Mutating a nanobody against a bacterial PaaI family thioesterase

The target was a bacterial PaaI family thioesterase.

Target sequence: MDVRTHRAIDHQRCGTPESVGEGTASVSLVPDPRMAADEHGLVHGGFVFGLADHAAMLAINEPTVVLGSAQVRLTAPVRVGQRLLATATLAERTGKRHEVDVEVRAGDTVVLTGRMTCFVPPRHVLASKTPNAPKEDTP

Starting nanobody: QVQLVESGGGLVQAGGSLRLSCAASGSISNVLAMGWYRQAPGKQRELVAAIFKLGSIVYADSVKGRFTLSRDNAKNTVYLQMNSLKPEDTAVYYCNVLIGPFYWGQGTQVTVSS

In silico complex, binder last:
């Protein structure tokens, strides 16, 4: 499995890659109490979204990929301890823009569906187009 | 300051049972959850079971139906009853509490022989 993006991501909060293929990926997570929204163990929806986004980034798997926008539905609640599997499939590619379909399941229950609009710029979004020259500390 | 005292690990044959205990003391009035994680060699530490302050109990899918978490509130102690043990359950088991960050016990080895 050749992971080329998001290599510094926290697997415990954002999931562990299970598969990466051409235009496909899956990522798994077992949420723990740090991800609970309340004392009933309801998982905060942001972690379910983050898991789906991680899968979408891996479905493209380019070093410079970034998320531009997303449309998602959270279709069922998630409890701490439930194993989640996010799957992502590249649906469309137009220039730098990539549309990725995502789904997250807890067993047989769909807990999130959506589509991620992602971009693959020619260089990292935090890199300048003209790299800064080293500063001179000499008088 | 939080202190966690674990006990109950050991060597057991597949199909057997063990009971782990963990007593918490110190600055524990703000504990949100208390429970158990485990780490097998070469693997990430993973949730086994946790009990929230108000009594809700959650289990990892891999141990549901075989492991039971319980709590004695008067002693601030949680117990993990592990039944139908499998070689895959072999790991160091860590008690933990969630206050904001996690706090960890020293860990106790559970070894399940085939």
């Amino acid at each position: 499995m050749d992971v080329r993006t998001h290599r510094a991501i926290d697997h415990q909060r954002c999931g562990t890659p299970e598969s990466v293929g051409e235009g496909t990926a899956s990522v798994s997570l077992v949420p723990d109490p740090r991800m609970a929204a309340d004392e009933h163990g309801l998982v905060h929806g942001g972690f379910v979204f983050g898991l789906a986004d991680h899968a979408a980034m891996l479905a493209i798997n380019e070093p410079t990929v970034v998320l531009g926008s997303a449309q998602v539905r959270l279709t069922a609640p998630v409890r701490v301890g439930q194993r989640l599997l996010a799957t992502a499939t590249l649906a469309e590619r137009t220039g730098k823009r990539h549309e990725v379909d995502v789904e997250v399941r807890a067993g047989d229950t769909v807990v999130l569906t959506g589509r991620m609009t992602c971009f693959v710029p020619p260089r990292h979004v935090l890199a300048s187009k003209t790299p800064n020259a080293p500063k001179e500390d000499t008088p | 300051q939080v202190q966690l005292v674990e006990s109950g690990g050991g060597l057991v044959q597949a199909g057997g049972s063990l009971r782990l205990s963990c007593a918490a003391s110190g600055s524990i009035s703000n504990v949100l959850a208390m429970g158990w994680y485990r780490q097998a060699p070469g693997k990430q530490r993973e949730l086994v079971a946790a009990i929230f302050k108000l009594g809700s109990i959650v289990y990892a899918d891999s141990v549901k139906g075989r492991f039971t978490l319980s709590r004695d509130n008067a002693k601030n102690t949680v117990y993990l009853q592990m039944n139908s043990l499998k070689p895959e359950d072999t790991a160091v088991y860590y008690c933990n509490v969630l206050i904001g960050p996690f706090y960890w016990g020293q860990g106790t080895q559970v070894t399940v022989s085939s």

All structures and changes in binding described here were computed, not measured.

The first mutant, p.Ser56Asp (numbered sequentially along the chain, not by an antibody scheme), was predicted to yield a looser binder. Ser56 in CDR2 had only grazed the target's Glu39 and His40, and the mutant had no reliable docked position. A carboxylate near Glu39 may have been unwelcome in this arrangement of the loop.

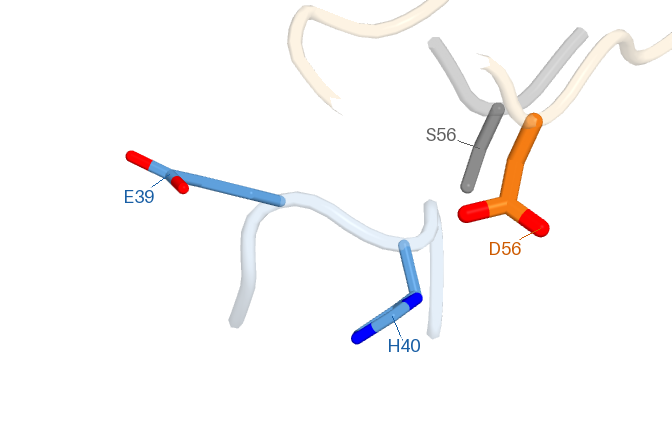
Binder p.Ser56Asp near target Glu39 and His40, with the old side chain gray, the new one orange and target residues blue. These views use one predicted model apiece and draw its polar contacts as dashes; a bond that most other predictions lack is treated as absent in the text.

Following p.Phe52Tyr, the nanobody was expected to bind much less tightly. This CDR2 ring had rested against the target's Pro33, Ala36, Glu39 and Gly41. With no trustworthy model of the mutant complex, I can only infer that the site had little room for a hydroxyl.

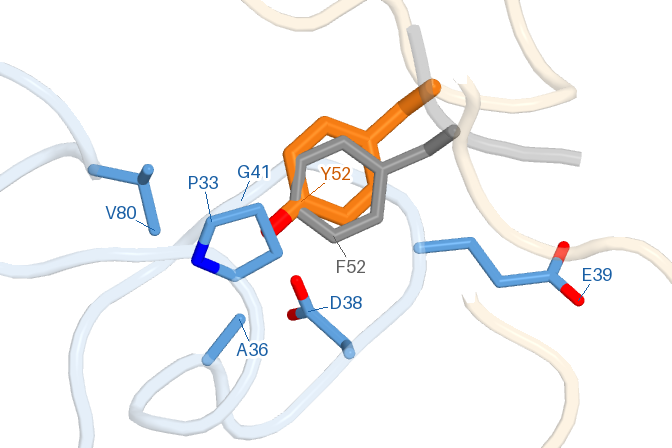
Binder p.Phe52Tyr with target Pro33, Ala36, Asp38, Glu39, Gly41 and Val80.

For the p.Leu54Gly variant, predicted affinity declined sharply. Leu54, also in CDR2, had lain against the target's Glu39, and the mutant could not be placed with confidence. Glycine offers no side chain for packing and may have loosened the loop.

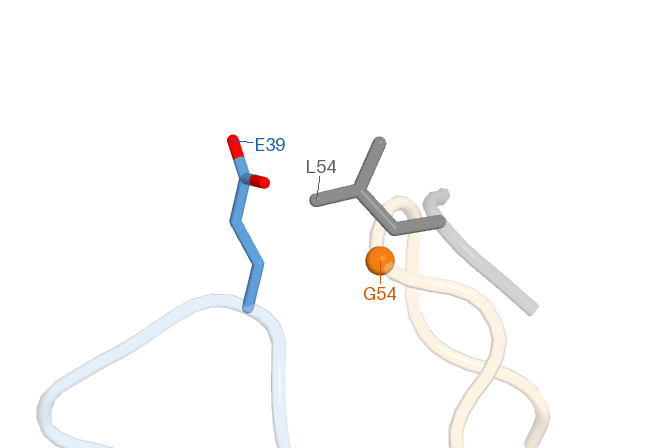
Binder p.Leu54Gly beside target Glu39.

Applied together, p.Leu54Gly and p.Ser56Asp gave a looser binder in the model. Both positions had faced the target's Glu39, and again no dependable pose emerged. The drop was smaller than with Gly54 alone, for no reason the contacts could show.

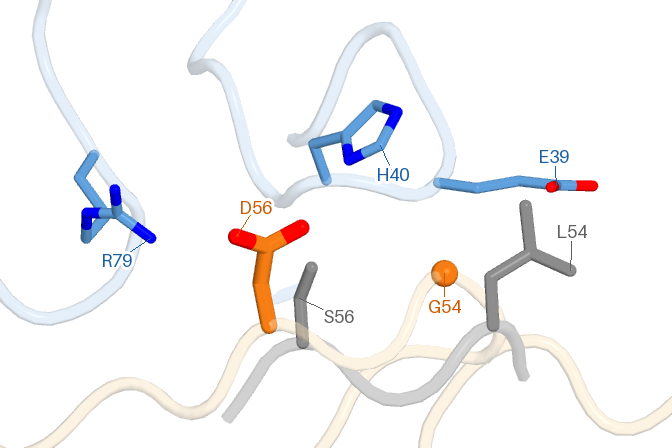
Binder p.Leu54Gly and p.Ser56Asp with target Glu39, His40 and Arg79.

With p.Phe102Tyr in CDR3, binding was predicted to be far weaker. Phe102 had leaned on the target's Asp32 and Arg34. The mutant's placement was uncertain, leaving the cost of the added hydroxyl unexplained.

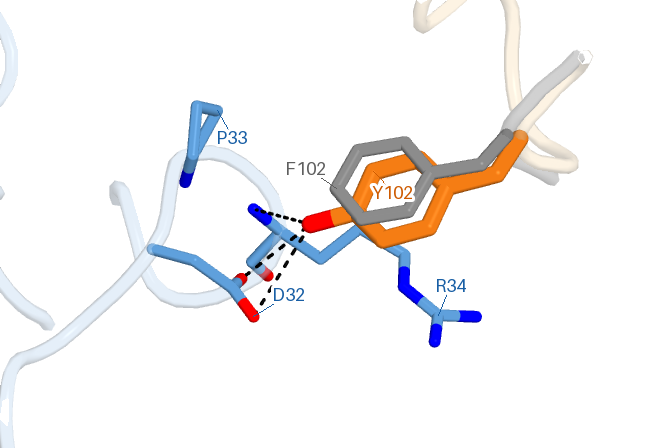
Binder p.Phe102Tyr with target Asp32, Pro33 and Arg34.

For p.Phe102Asp, computed affinity fell, and no convincing complex formed. Aspartate might in principle pair with the target's Arg34, but it removed the ring's packing surface and probably put a like charge near the target's Asp32. The starting nanobody remained the reference.

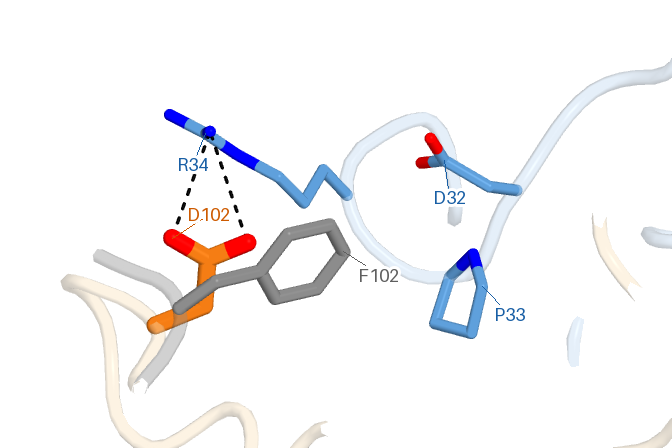
Binder p.Phe102Asp with target Asp32, Pro33 and Arg34.

The CDR2 mutation p.Val58Gly yielded a tighter predicted binder and became the reference. Val58 had pressed against the target's Arg79 and Val80, whereas glycine only brushed Val80. The binder's Phe52 now also reached the target's His40 and Val80, and its Leu32 met Glu39. In exchange, binder Asp61 lost a backbone hydrogen bond to target Gly81, Leu98 left target Arg34, and Phe102 left target Asp32. My reading is that removing the valine let CDR2 settle more closely.

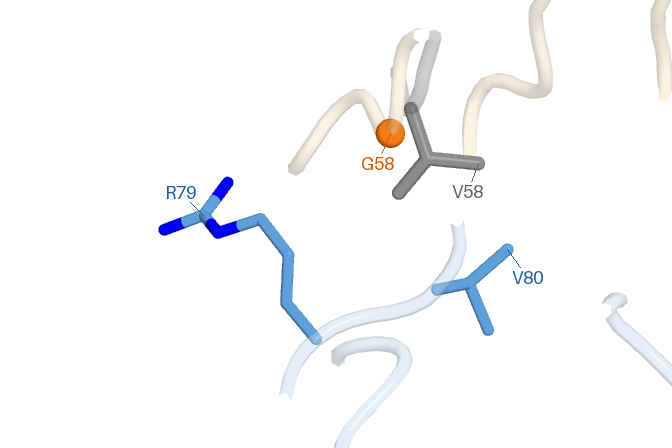
Binder p.Val58Gly with target Arg79 and Val80.

Following p.Phe102Tyr on this new reference, the nanobody was expected to bind about as tightly as before, so Phe102 stayed. Tyrosine kept the contact with the target's Arg34 and added a hydrogen bond to its Asp32, while binder Leu98 regained Arg34. However, the binder's framework Tyr37 lost its own hydrogen bond to Asp32, which suggested an even trade.

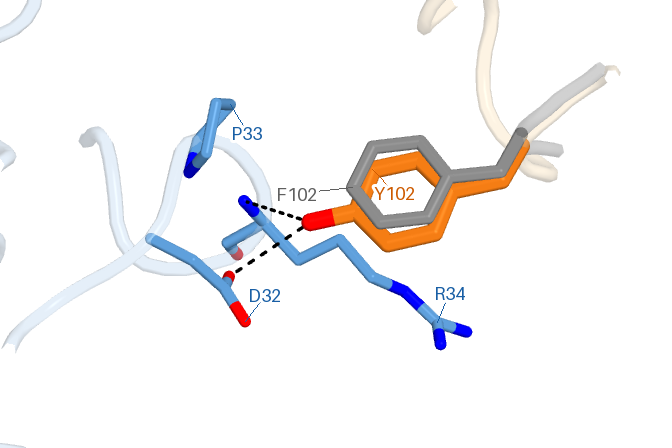
Binder p.Phe102Tyr on the Gly58 background, with target Asp32, Pro33 and Arg34.

For p.Leu54Gly on the same reference, modelled affinity declined. Leu54 had by now been making a backbone-to-backbone hydrogen bond with the target's Glu39 and packing against Glu39 and His40. Glycine kept the bond but lost the packing, and a new contact between binder Phe102 and target Pro33 apparently did not compensate.

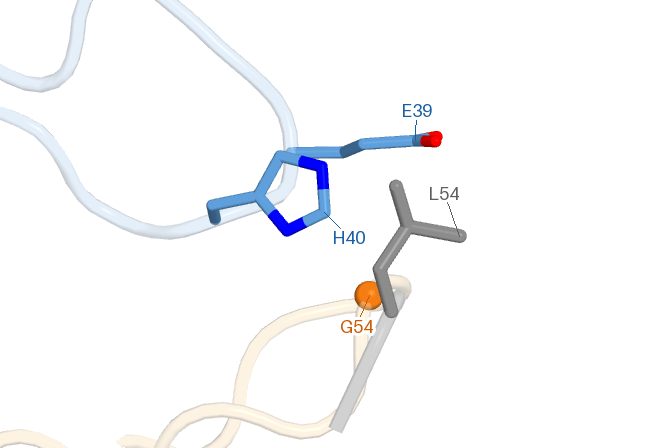
Binder p.Leu54Gly on the Gly58 background, with target Glu39 and His40.

Applying p.Leu54Asn yielded a binder predicted to be equivalent to the reference, and Leu54 was retained. Asparagine hydrogen-bonded to the backbone of the target's Glu39 and still lay against that residue, though not His40. Elsewhere, gains and losses seemed to cancel: binder Asp61 recovered its bond to target Gly81, for example, while binder Lys53 lost a salt bridge to Glu39. Position 54 appeared to need a side chain, but not necessarily a hydrophobic one.

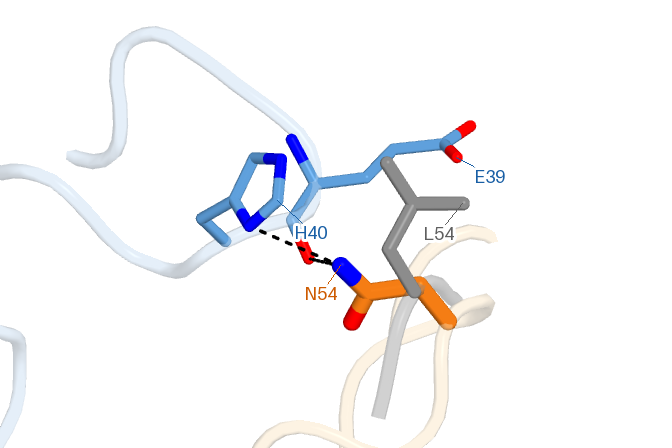
Binder p.Leu54Asn with target Glu39 and His40.

After p.Gly58Leu, much weaker binding was predicted. Glycine had sat lightly against the target's Val80, and the leucine mutant found no credible pose. Restoring bulk here probably prevented the close fit.

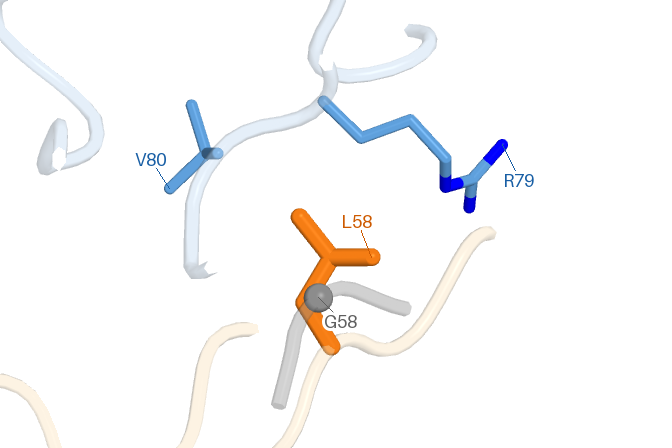
Binder p.Gly58Leu with target Arg79 and Val80.

For the p.Phe52Ser variant, expected affinity dropped steeply, and the docking became unreliable. The ring had spanned the target's Pro33, Ala36, Glu39, His40, Gly41 and Val80, a surface that a small polar serine presumably could not cover.

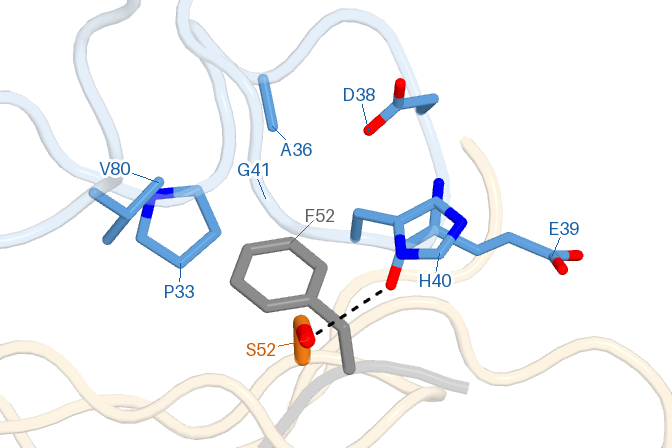
Binder p.Phe52Ser with target Pro33, Ala36, Asp38, Glu39, His40, Gly41 and Val80.

Introducing p.Gly58Pro gave a far looser binder in the prediction, with no well-defined complex. Proline adds bulk where glycine had just skimmed the target's Val80. It also restricts the backbone and lacks an amide hydrogen, so it may have distorted this stretch of the nanobody.

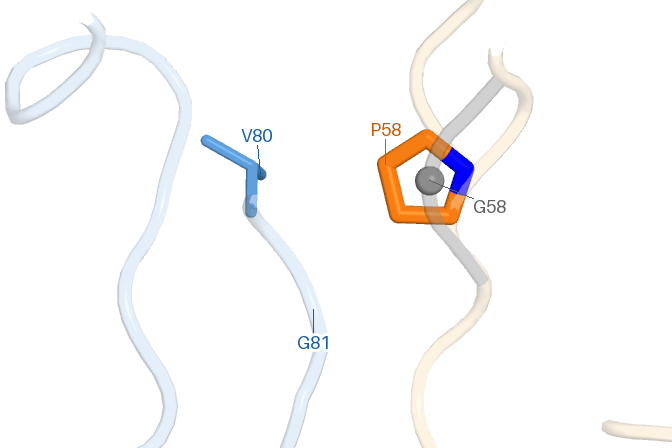
Binder p.Gly58Pro with target Val80 and Gly81.

Following p.Tyr59Asn in CDR2, the nanobody was expected to match the reference, and the mutation was not kept. Both residues made only glancing contact with the target's Val80, Gly81 and Gln82, so the ring seemed to contribute little.

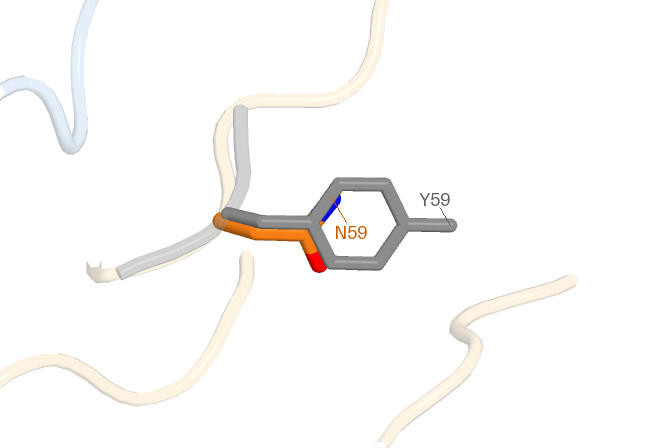
Binder p.Tyr59Asn, with no target residue near enough to be drawn.

For the double mutant p.Leu54Arg and p.Pro101Arg, predicted affinity improved, and both were carried into the reference. Arg54 preserved leucine's backbone hydrogen bond to the target's Glu39 and its packing on Glu39 and His40. Position 101 in CDR3 had no consistent target contact before or after, but nearby Phe102 picked up the target's Asp32 and Pro33, and Leu98 regained Arg34. Extra positive charge may have suited this acidic patch, although Arg54 showed no salt bridge. Neither mutation was tested alone, so neither could be credited.

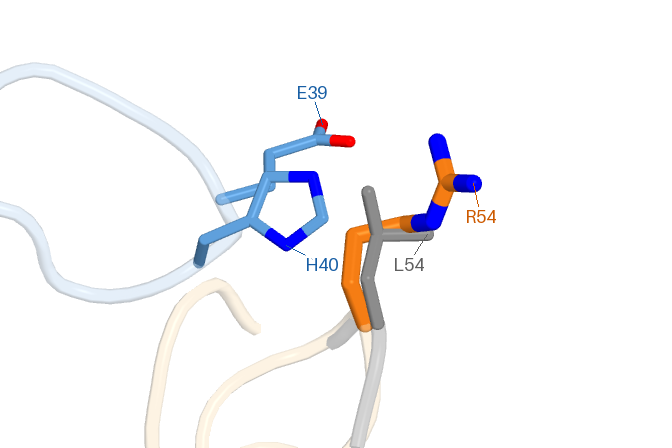
Binder p.Leu54Arg with target Glu39 and His40.

The pair p.Arg54Gly and p.Phe102Tyr, applied to that reference, yielded a much looser predicted binder. Gly54 held the backbone bond to the target's Glu39 but gave up the packing on Glu39 and His40. Tyr102 hydrogen-bonded to the target's Asp32 and kept Arg34, but no longer packed against Asp32 or Pro33. The glycine had been costly before, though this mutant could not separate the two effects.

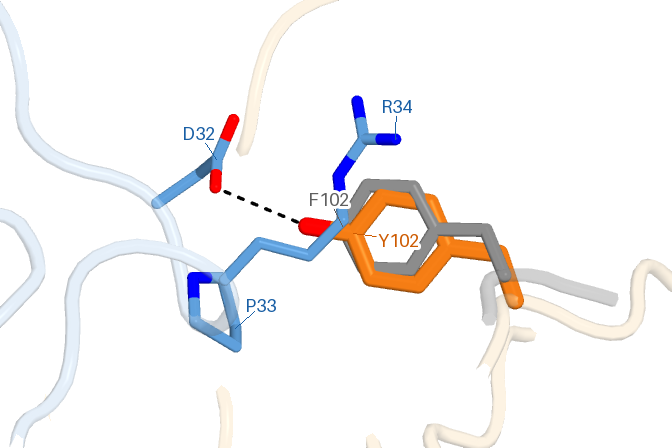
Binder p.Phe102Tyr, from the double mutant, with target Asp32, Pro33 and Arg34.

Following p.Ser56Asp on the reference carrying Arg54, Gly58 and Arg101, the nanobody was predicted to bind more tightly, and the mutation was kept. Ser56 had been hydrogen-bonding to the backbone of the target's His40, whereas aspartate both hydrogen-bonded to His40 and packed against it. The same mutation had hurt the starting design. Perhaps the resettled loop now presented the carboxylate to the histidine, or the added arginines offset its charge.

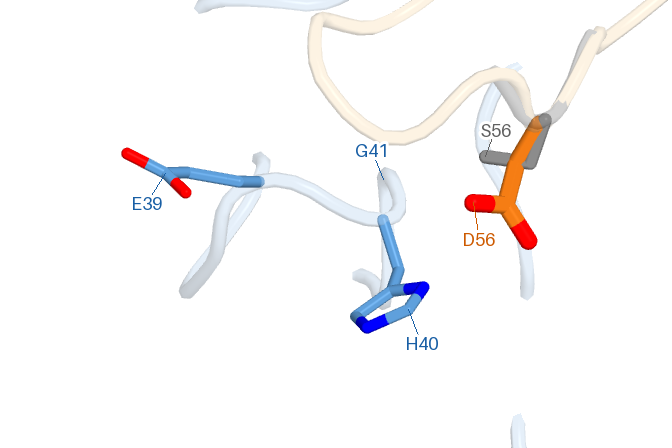
Binder p.Ser56Asp on the Arg54, Gly58 and Arg101 background, with target Glu39, His40 and Gly41.

That mutant was the best overall, carrying p.Leu54Arg, p.Ser56Asp, p.Val58Gly and p.Pro101Arg. It had a confidently modelled interface and was predicted to bind far better than the starting nanobody.

Final sequence: QVQLVESGGGLVQAGGSLRLSCAASGSISNVLAMGWYRQAPGKQRELVAAIFKRGDIGYADSVKGRFTLSRDNAKNTVYLQMNSLKPEDTAVYYCNVLIGRFYWGQGTQVTVSS

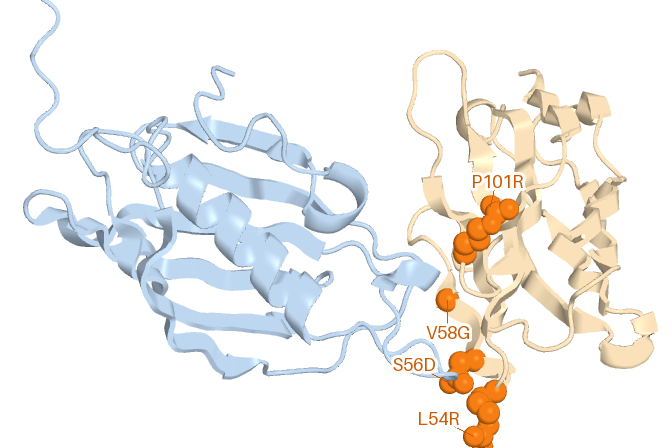
The whole final complex, with the target pale blue, the binder pale orange and the side chains that differ from the start as orange spheres.

For this target, the predictions favored a binder that covered the stretch from Asp32 to Gly41 and reached across to Val80. On the nanobody, that meant phenylalanine at 52 as the central contact and glycine at 58. Around the target's Glu39 and His40, they favored a side chain at binder position 54 able to pack against them, with Lys53 supplying a salt bridge and Asp56 engaging the histidine once the other mutations were in place. The target's Asp32, Pro33 and Arg34 were served by the binder's Ala33, Tyr37, Leu98 and Phe102, while framework Asp61 bonded to the backbone of target Arg83.

The changes to avoid, by these predictions, were tyrosine or serine at 52, glycine at 54, leucine or proline at 58, and aspartate at 102. Tyrosine at 102 was neutral at best. Its results, like those for Asp56, showed that a mutation was worth retesting once the surrounding interface had changed.